# Changes to a minibinder against a bacterial HIT domain-containing protein

The target is a HIT domain-containing protein from bacteria.

Target sequence: MSNTNRPLWAPWRIEYIRAEKENECFLCRMLEEDTDRDNLILFRSKTCAVVMNRFPYTSGHLMVCPQRHIADFSELTQEEDLEMCELTRRAIAALRNAMQPEGFNIGTNLGSAAGAGLKDHLHRHIVPRWVGDTNFMAVIGDRHVVPESLTTTYDILLEKF

Starting minibinder, 93 residues: GKKKADEKIDSLSKKEAKDLGKAVYERLFTPRGLSKLSKKERKNKKKLNRFLNEESKDLPGDIDEEKRIKILKKILKKAAELFPDFPEFKKFN

Computed backbone of the complex, before any changes:
């Protein structure tokens, strides 16, 4: 038996994704609860929301999502589409005001092959970036986000919305 | 001066260097830290970002821990030079 799947460790992540497919959606649960601070929800529009990622790659990693449980861009109403864009602009402005990043990565991972951890609820990542940011974390070699640090970041960003 | 700070940074344990690195990260890459930077410190942050990028851009994924800590200490010495008023560096000297 040959195992040449070292670059394809992602395929055994399929088992993890199937466990998530037991129809548990953490975004739906968070949006349903009346505890925005605990769930790191920074802003709710009529049809969409901005959520701070609890396990960020960089501080200030945000997600914009519709409040409805939909997986694909074709399911967005025109109102949802417009609000997604508006909240993306608002999130970028808030991040610029609070953090003055040198750039952004903005995008959506569709499907497990693209690394989507929650494939059934559409969300757009907004990640502030600085030259060398990723390399510094790699050099430190230990990237843990403590709860009070997340709370402080949440409070500062909330003020900018 | 600078030689004294450099010698103290070189003498840090692995854990101490990592902890100092995390503290510098919080001051320079989080909303709380960034909100407290002076105009001069914001300029120096750009210099540090470039330095740290050049020193770490070719890190292999499984770099030896000892080599990683050497690079970290190099970055910390540059940070101490550029941010002498950070409490972490003042009391360090």
């Amino acid at each position: 038996m040959s195992n040449t799947n070292r670059p394809l460790w992602a395929p055994w992540r399929i088992e993890y994704i199937r466990a998530e497919k037991e129809n548990e959606c953490f975004l739906c649960r968070m949006l349903e609860e009346d505890t925005d601070r605990d769930n790191l929800i920074l802003f709710r529009s009529k049809t969409c929301a901005v959520v701070m990622n609890r396990f960020p790659y960089t501080s200030g990693h945000l997600m914009v999502c519709p409040q409805r449980h939909i997986a694909d861009f074709s399911e967005l109403t025109q109102e949802e589409d417009l609000e997604m864009c508006e909240l993306t602009r608002r999130a970028i402005a808030a991040l610029r005001n609070a953090m003055q990043p040198e750039g952004f990565n903005i995008g959506t991972n569709l499907g497990s092959a693209a690394g989507a951890g929650l494939k059934d609820h559409l969300h757009r990542h907004i990640v502030p970036r600085w030259v060398g940011d990723t390399n510094f974390m790699a050099v430190i070699g230990d990237r843990h986000v403590v709860p009070e640090s997340l709370t402080t970041t949440y409070d500062i960003l909330l003020e900018k919305f | 001066g600078k030689k004294k700070a450099d010698e103290k940074i070189d003498s840090l344990s692995k854990k101490e260097a990592k902890d100092l690195g995390k503290a510098v990260y919080e001051r320079l890459f989080t909303p709380r830290g960034l909100s407290k930077l002076s105009k001069k410190e914001r300029k120096n942050k750009k210099k540090l970002n470039r330095f740290l990028n050049e020193e770490s851009k070719d890190l292999p994924g499984d770099i030896d821990e000892e080599k990683r800590i050497k690079i970290l200490k190099k970055i910390l010495k540059k940070a101490a030079e550029l941010f002498p008023d950070f409490p972490e560096f003042k009391k360090f000297n």

Nothing here is measured in a lab: the structures and the effect of each change are computed predictions.

## Candidate 1: T30S/K45R

The binder's Thr30, in a loop, rests against target Ser59, while its Lys45, in helix 4, only grazes target Trp130. T30S/K45R is classified as strongly affinity-reducing in the prediction, so the starting design stays.

Ser30 keeps little contact with target Ser59, whereas Arg45 settles against target Trp130. Losing the threonine methyl group may loosen the loop's fit, but the two changes are not tested apart.

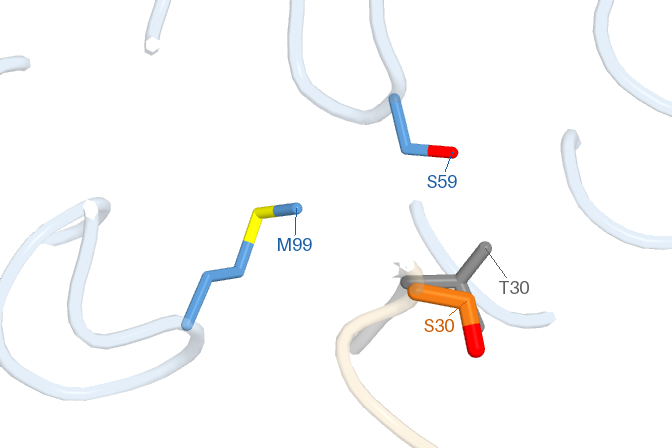
T30S near target Ser59 and Met99, with the old side chain in gray, the new one in orange and target residues in blue. In every panel, a dashed line is a polar contact in that particular model; the text goes by what most predictions agree on, which may be fewer bonds.

## Candidate 2: F29Y

Phe29, in the binder's helix 2, lies against target Trp130, Asp133 and Phe136. F29Y is flagged as probably indistinguishable from the starting design in predicted binding, and is not kept.

Tyr29 touches the same residues, and binder Asn49 gains a hydrogen bond to target Glu102. The site appears to have room for the added hydroxyl, which finds no partner on the target in this model.

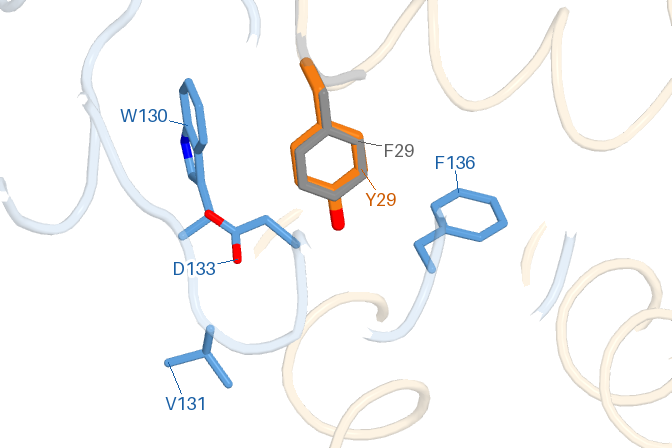
F29Y beside target Trp130, Val131, Asp133 and Phe136.

## Candidate 3: F29W/R32T

This candidate enlarges the binder's Phe29 ring, next to target Trp130, Asp133 and Phe136, and shortens Arg32 in helix 3, which leans on target Thr152. Following F29W/R32T, the binder is expected to bind less tightly, and both changes are dropped.

Trp29 keeps the ring's neighbors, and Thr32 hydrogen-bonds to target Glu148 through both backbone and side chain. These contacts do not explain the decline. The bulkier indole may fit less comfortably, or the β-branched threonine may suit the helix poorly.

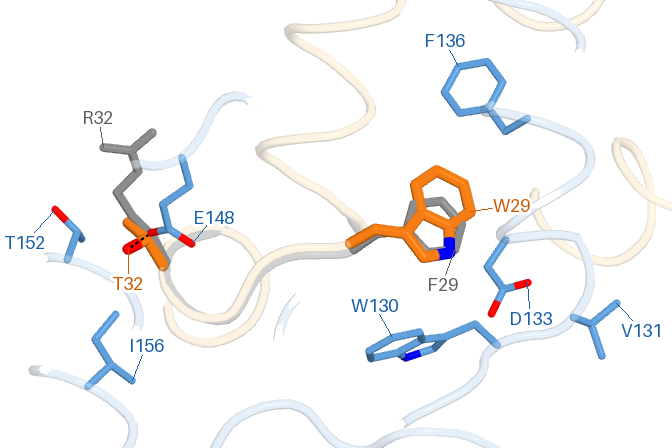
F29W/R32T with target Trp130, Asp133, Phe136, Glu148 and Thr152.

## Candidate 4: E26D/F29V/L59R

The binder's Glu26, in helix 2, has no steady target contact. Its Phe29 meets target Trp130, Asp133 and Phe136, and its loop residue Leu59 touches target Ala138. Carrying E26D/F29V/L59R, the design is predicted to be a far weaker binder, so the starting design remains.

The binder can no longer be placed on the target with confidence, leaving no new contacts to interpret. Valine removes an aromatic ring and arginine puts a charge at a nonpolar contact. Either could plausibly do harm, as could aspartate's low helix propensity.

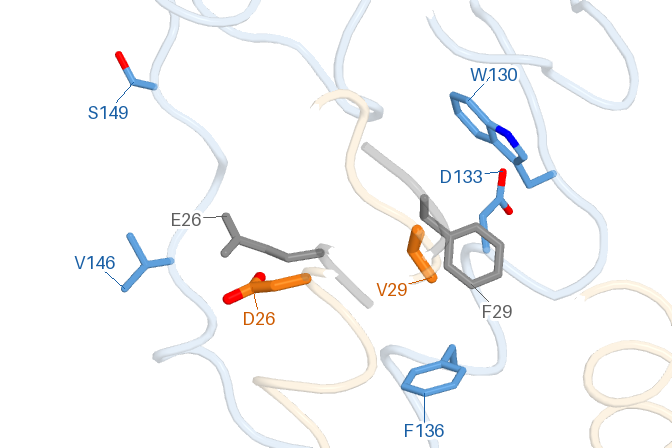
F29V and E26D with target Trp130, Asp133, Phe136, Val146 and Ser149.

## Candidate 5: I75G

Ile75, in the binder's helix 5, sits against target Phe136 and Val139. I75G likely makes a looser binder, according to the prediction, and is not kept.

Gly75 makes no steady target contact, and binder Lys22 loses its packing against target Asp142. Removing the side chain probably leaves a gap in the hydrophobic interface, and glycine may also destabilize the helix.

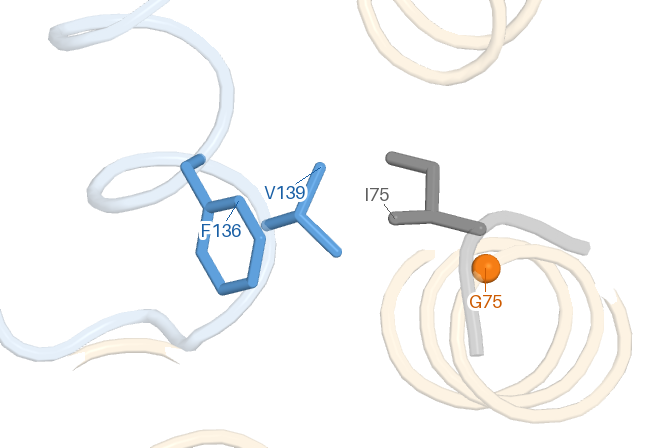
I75G opposite target Phe136 and Val139.

## Candidate 6: R32K

The binder's Arg32, which lies along target Thr152, is exchanged for another positively charged residue. R32K is classified as affinity-enhancing in the prediction and becomes the best design so far.

Lys32 also lies along target Thr152, so the contacts do not explain the gain. Since the charge is unchanged, the position may simply be less suited to arginine's broad guanidinium group.

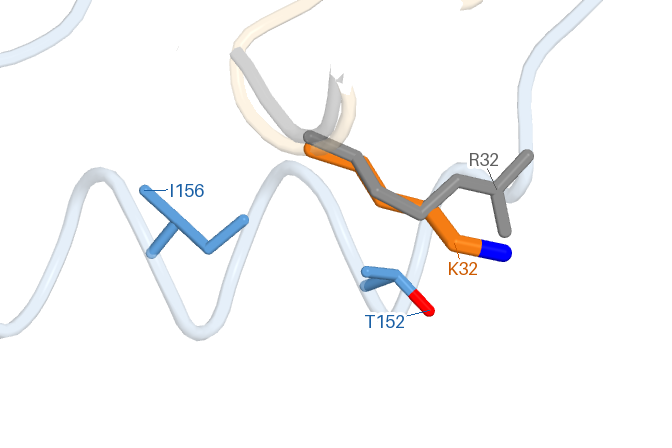
R32K beside target Thr152 and Ile156.

## Candidate 7: E26H/P31A/K32E

In the R32K design, binder Glu26 brushes target Pro147 and Glu148. In the binder's helix 3, Pro31 nestles among target Met99, Thr153, Ile156 and Leu157, and Lys32 touches target Thr152. E26H/P31A/K32E is flagged as probably tighter in predicted binding than the best design so far, and all three changes are carried forward.

Ala31 keeps proline's contacts except target Leu157, and its backbone now hydrogen-bonds to target Ser59. His26 and Glu32 touch what their predecessors did, while binder Lys22 and Tyr25 lose contact with target Pro147 and Val146, respectively. Alanine has the backbone NH that proline lacks, which offers a plausible reason for the gain, though no single change can be credited.

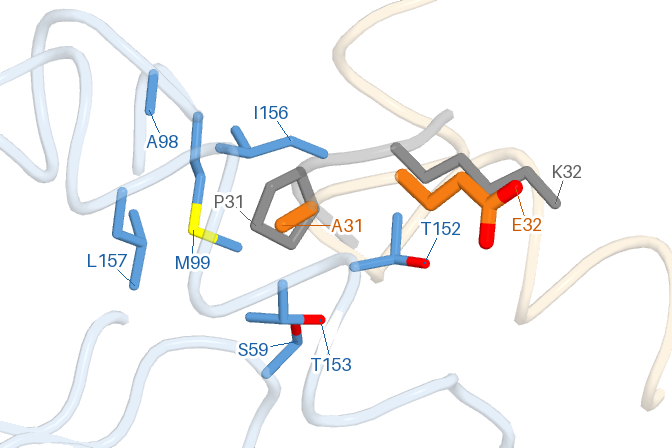
P31A and K32E among target Ser59, Met99, Thr152, Thr153, Ile156 and Leu157.

## Candidate 8: F29Y/E32R

Binder Phe29 still contacts target Trp130, Asp133 and Phe136, and binder Glu32 contacts target Thr152. Following F29Y/E32R, the binder is predicted to hold the target less tightly than the best design so far, and neither change is kept.

Both new side chains keep the same partners. Elsewhere, binder Ser56 gains a hydrogen bond to target Asn135, but binder Tyr25, Thr30 and Leu59 lose their packing with target Pro147, Glu148 and Ala138, respectively. Arginine is the likelier cause, since it fares worse than lysine here and F29Y alone is neutral in the starting design.

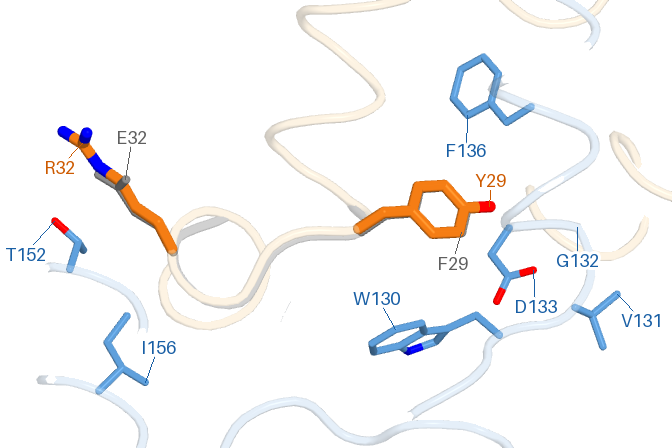
F29Y/E32R with target Trp130, Asp133, Phe136 and Thr152.

## Candidate 9: Y25F/L34E/R68K

Binder Tyr25, in helix 2, contacts target Phe136, Met137 and Pro147. Leu34, in helix 3, covers target Met99 and Trp130, and Arg68, in helix 5, leans on target Val139. Carrying Y25F/L34E/R68K, the design is expected to be a much weaker binder than the best design so far, and is set aside.

Phe25 trades target Pro147 for Val145, Glu34 loses target Trp130, and Lys68 only skims target Ala138 and Val139. Binder residues 29 to 31 also shed contacts. A carboxylate on the nonpolar surface that leucine covered is a likely cost, although the other changes may contribute.

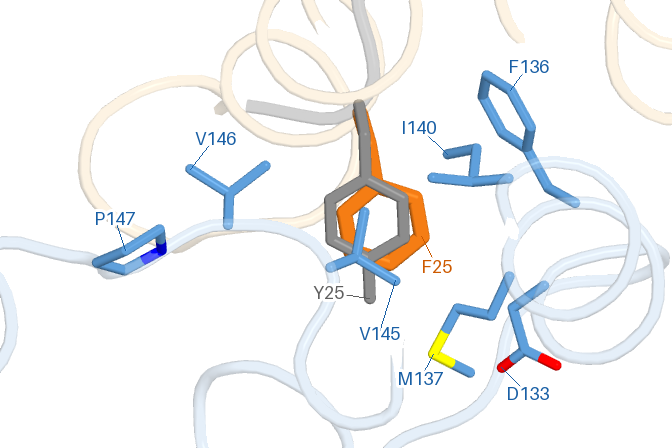
Y25F with target Phe136, Met137, Val145 and Pro147.

## Candidate 10: K14E/K46R

The binder's Lys14, in helix 2, has no steady target contact, and its Lys46, in helix 4, just reaches target Glu102. K14E/K46R likely leaves predicted binding neither tighter nor looser, so the best design so far is unchanged.

Glu14 stays off the interface, while Arg46 forms a salt bridge with target Glu102. Such a pair may add little when water can solvate both charges nearly as well.

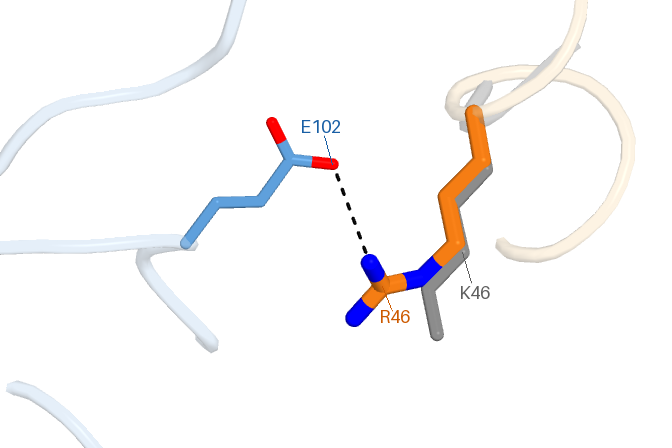
K46R beside target Glu102.

## Candidate 11: H26E/A31L/L52V

Binder His26 lightly touches target Pro147 and Glu148. Binder Ala31 bonds to target Ser59 and fits against target Met99, Thr153 and Ile156, while Leu52, in helix 4, meets target Gly132 and Phe136. H26E/A31L/L52V is classified as affinity-reducing in the prediction and is not kept.

Leu31 retains the backbone bond and also reaches target Ala98 and Leu157. Glu26 rests on target Pro147, and Val52 adds target Asn135. More contact need not mean a better fit: leucine may crowd a shallow site, though its effect is not isolated.

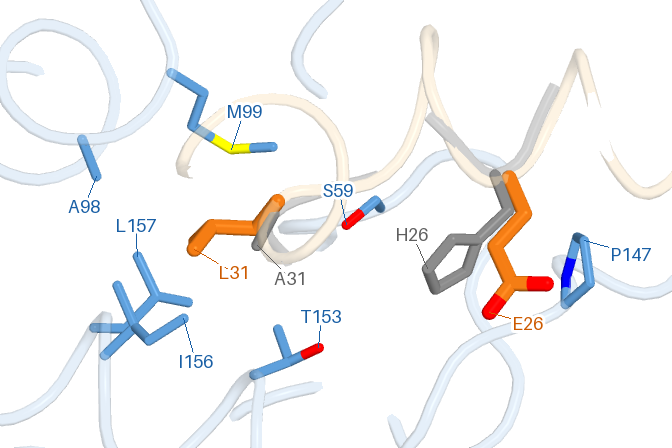
A31L and H26E with target Ser59, Ala98, Met99, Pro147, Ile156 and Leu157.

## Candidate 12: K18M/V24F/F29Y

All three positions lie in the binder's helix 2. Lys18 grazes target Ile140, Val24 touches target Phe136, and Phe29 meets target Trp130, Asp133 and Phe136. K18M/V24F/F29Y is flagged as probably looser in modelled binding than the best design so far, and is dropped.

Met18 makes only glancing contacts, and Phe24 and Tyr29 keep the earlier partners. However, binder Ile75 loses target Phe136 and binder Leu59 loses target Ala138. The larger residue at 24 may disturb the packing shared around target Phe136, but it is not tested alone.

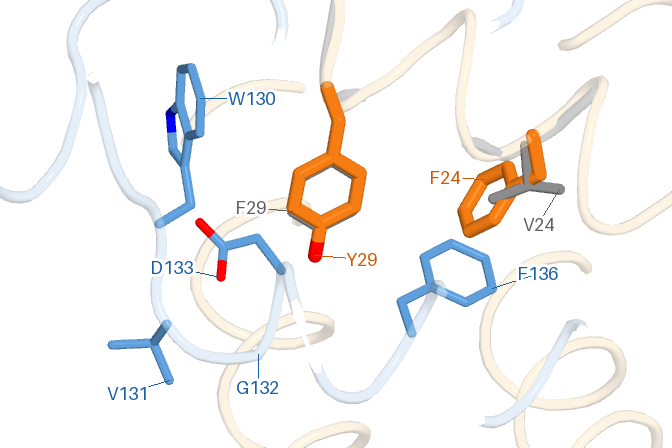
F29Y and V24F near target Trp130, Asp133 and Phe136.

## Candidate 13: K46R

Binder Lys46, marginally in contact with target Glu102, now changes on its own. Following K46R, the binder is expected to bind about as tightly as the best design so far, which stays in place.

Arg46 scarcely reaches target Glu102 this time. The salt bridge of candidate 10 does not recur, suggesting that it is an unsteady interaction.

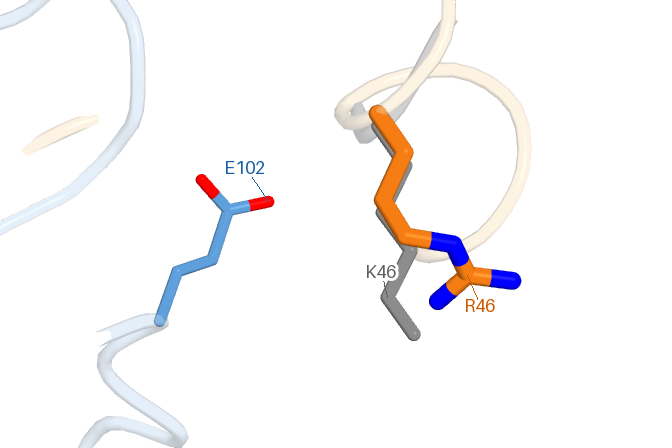
K46R and target Glu102.

## Candidate 14: F29Y/E81K

Binder Phe29 lies against target Trp130, Asp133 and Phe136, while Glu81, in helix 5, has no steady target contact. Carrying F29Y/E81K, the design is predicted to be a stronger binder, and it becomes the best design so far.

Tyr29 now hydrogen-bonds to the backbone of target Val131 and contacts target Trp130, Gly132 and Asp133, giving up Phe136. Binder Arg50 gains a salt bridge with target Glu102 and contact with target Val131, and binder Tyr25 reaches target Asp133. Binder Asn49, Leu52 and Ile71 lose some packing.

Tyrosine makes no such bond in the earlier candidates, so any benefit seems to depend on context. Lys81 stays off the interface but might act through overall charge or helix packing, and the credit cannot be divided.

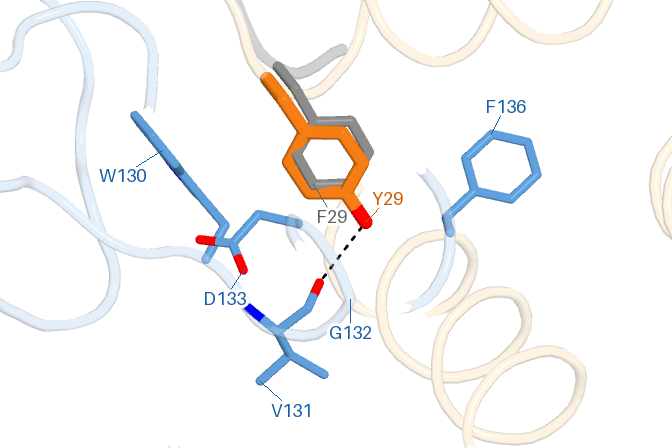
F29Y with target Trp130, Val131, Gly132, Asp133 and Phe136.

## Candidate 15: A31I

Binder Ala31 sets its methyl group against target Met99, Thr153 and Ile156, with its backbone bonded to target Ser59. A31I likely makes a far looser binder than the best design so far, as computed, and is not kept.

Ile31 retains these contacts and adds target Leu157. Binder Tyr29, however, loses its bond to target Val131 and returns to target Phe136, and binder Tyr25 loses target Asp133. The bulky, branched side chain probably shifts the binder's seating, in line with the decline when leucine occupies this position.

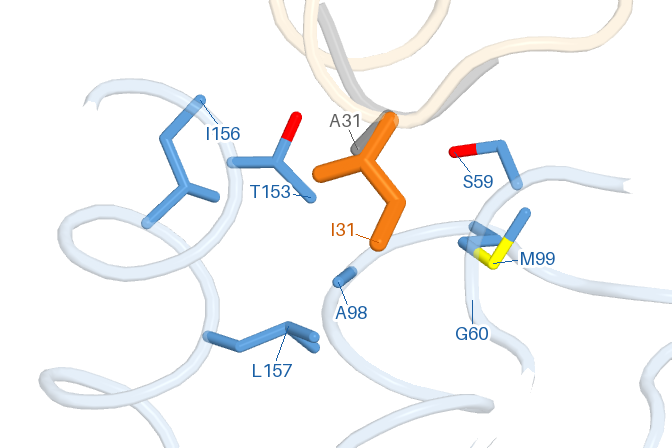
A31I among target Ser59, Met99, Thr153, Ile156 and Leu157.

## The final design: E26H/F29Y/P31A/R32E/E81K

Candidate 14 is the best design overall, built on candidates 6 and 7. It is predicted to bind far better than the starting design, and its interface is modelled with confidence.

Final sequence: GKKKADEKIDSLSKKEAKDLGKAVYHRLYTAEGLSKLSKKERKNKKKLNRFLNEESKDLPGDIDEEKRIKILKKILKKAAKLFPDFPEFKKFN

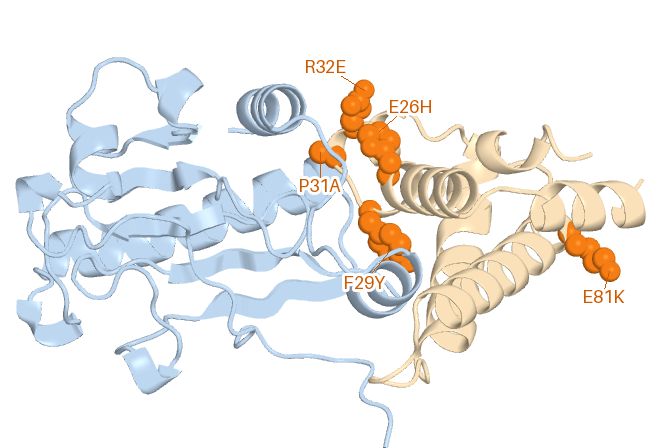
The final complex, with the target in pale blue, the binder in pale orange and side chains that differ from the start as orange spheres.

## What this target wants from a binder

The predictions favor hydrophobic cover for the target's helical stretch from Phe136 to Ile140, supplied by binder Val24, Tyr25, Leu52, Leu59, Leu72 and Ile75. Binder Leu34 covers target Met99 and Trp130. Polar contacts accompany this packing: binder Arg42 with target Gln100, Arg50 with target Glu102, Asn53 with target Asn135, and His26 and Arg68 with the target backbone. Most of these positions are not tested individually.

At binder position 29, the predictions favor phenylalanine or tyrosine, with tyrosine at its best when it bonds to the backbone of target Val131. Position 31 does best with a small residue whose backbone can bond to target Ser59, as alanine's does. At 32, lysine beats arginine, and glutamate serves in the final design.

The clearest things to avoid are isoleucine at 31 and glycine at 75, each unfavorable on its own. Combined changes also cast doubt on valine or tryptophan at 29, serine at 30, leucine at 31, extra bulk at 24 and charges at 34 or 59. Arginine at 46 brings no predicted gain, even when it forms a salt bridge.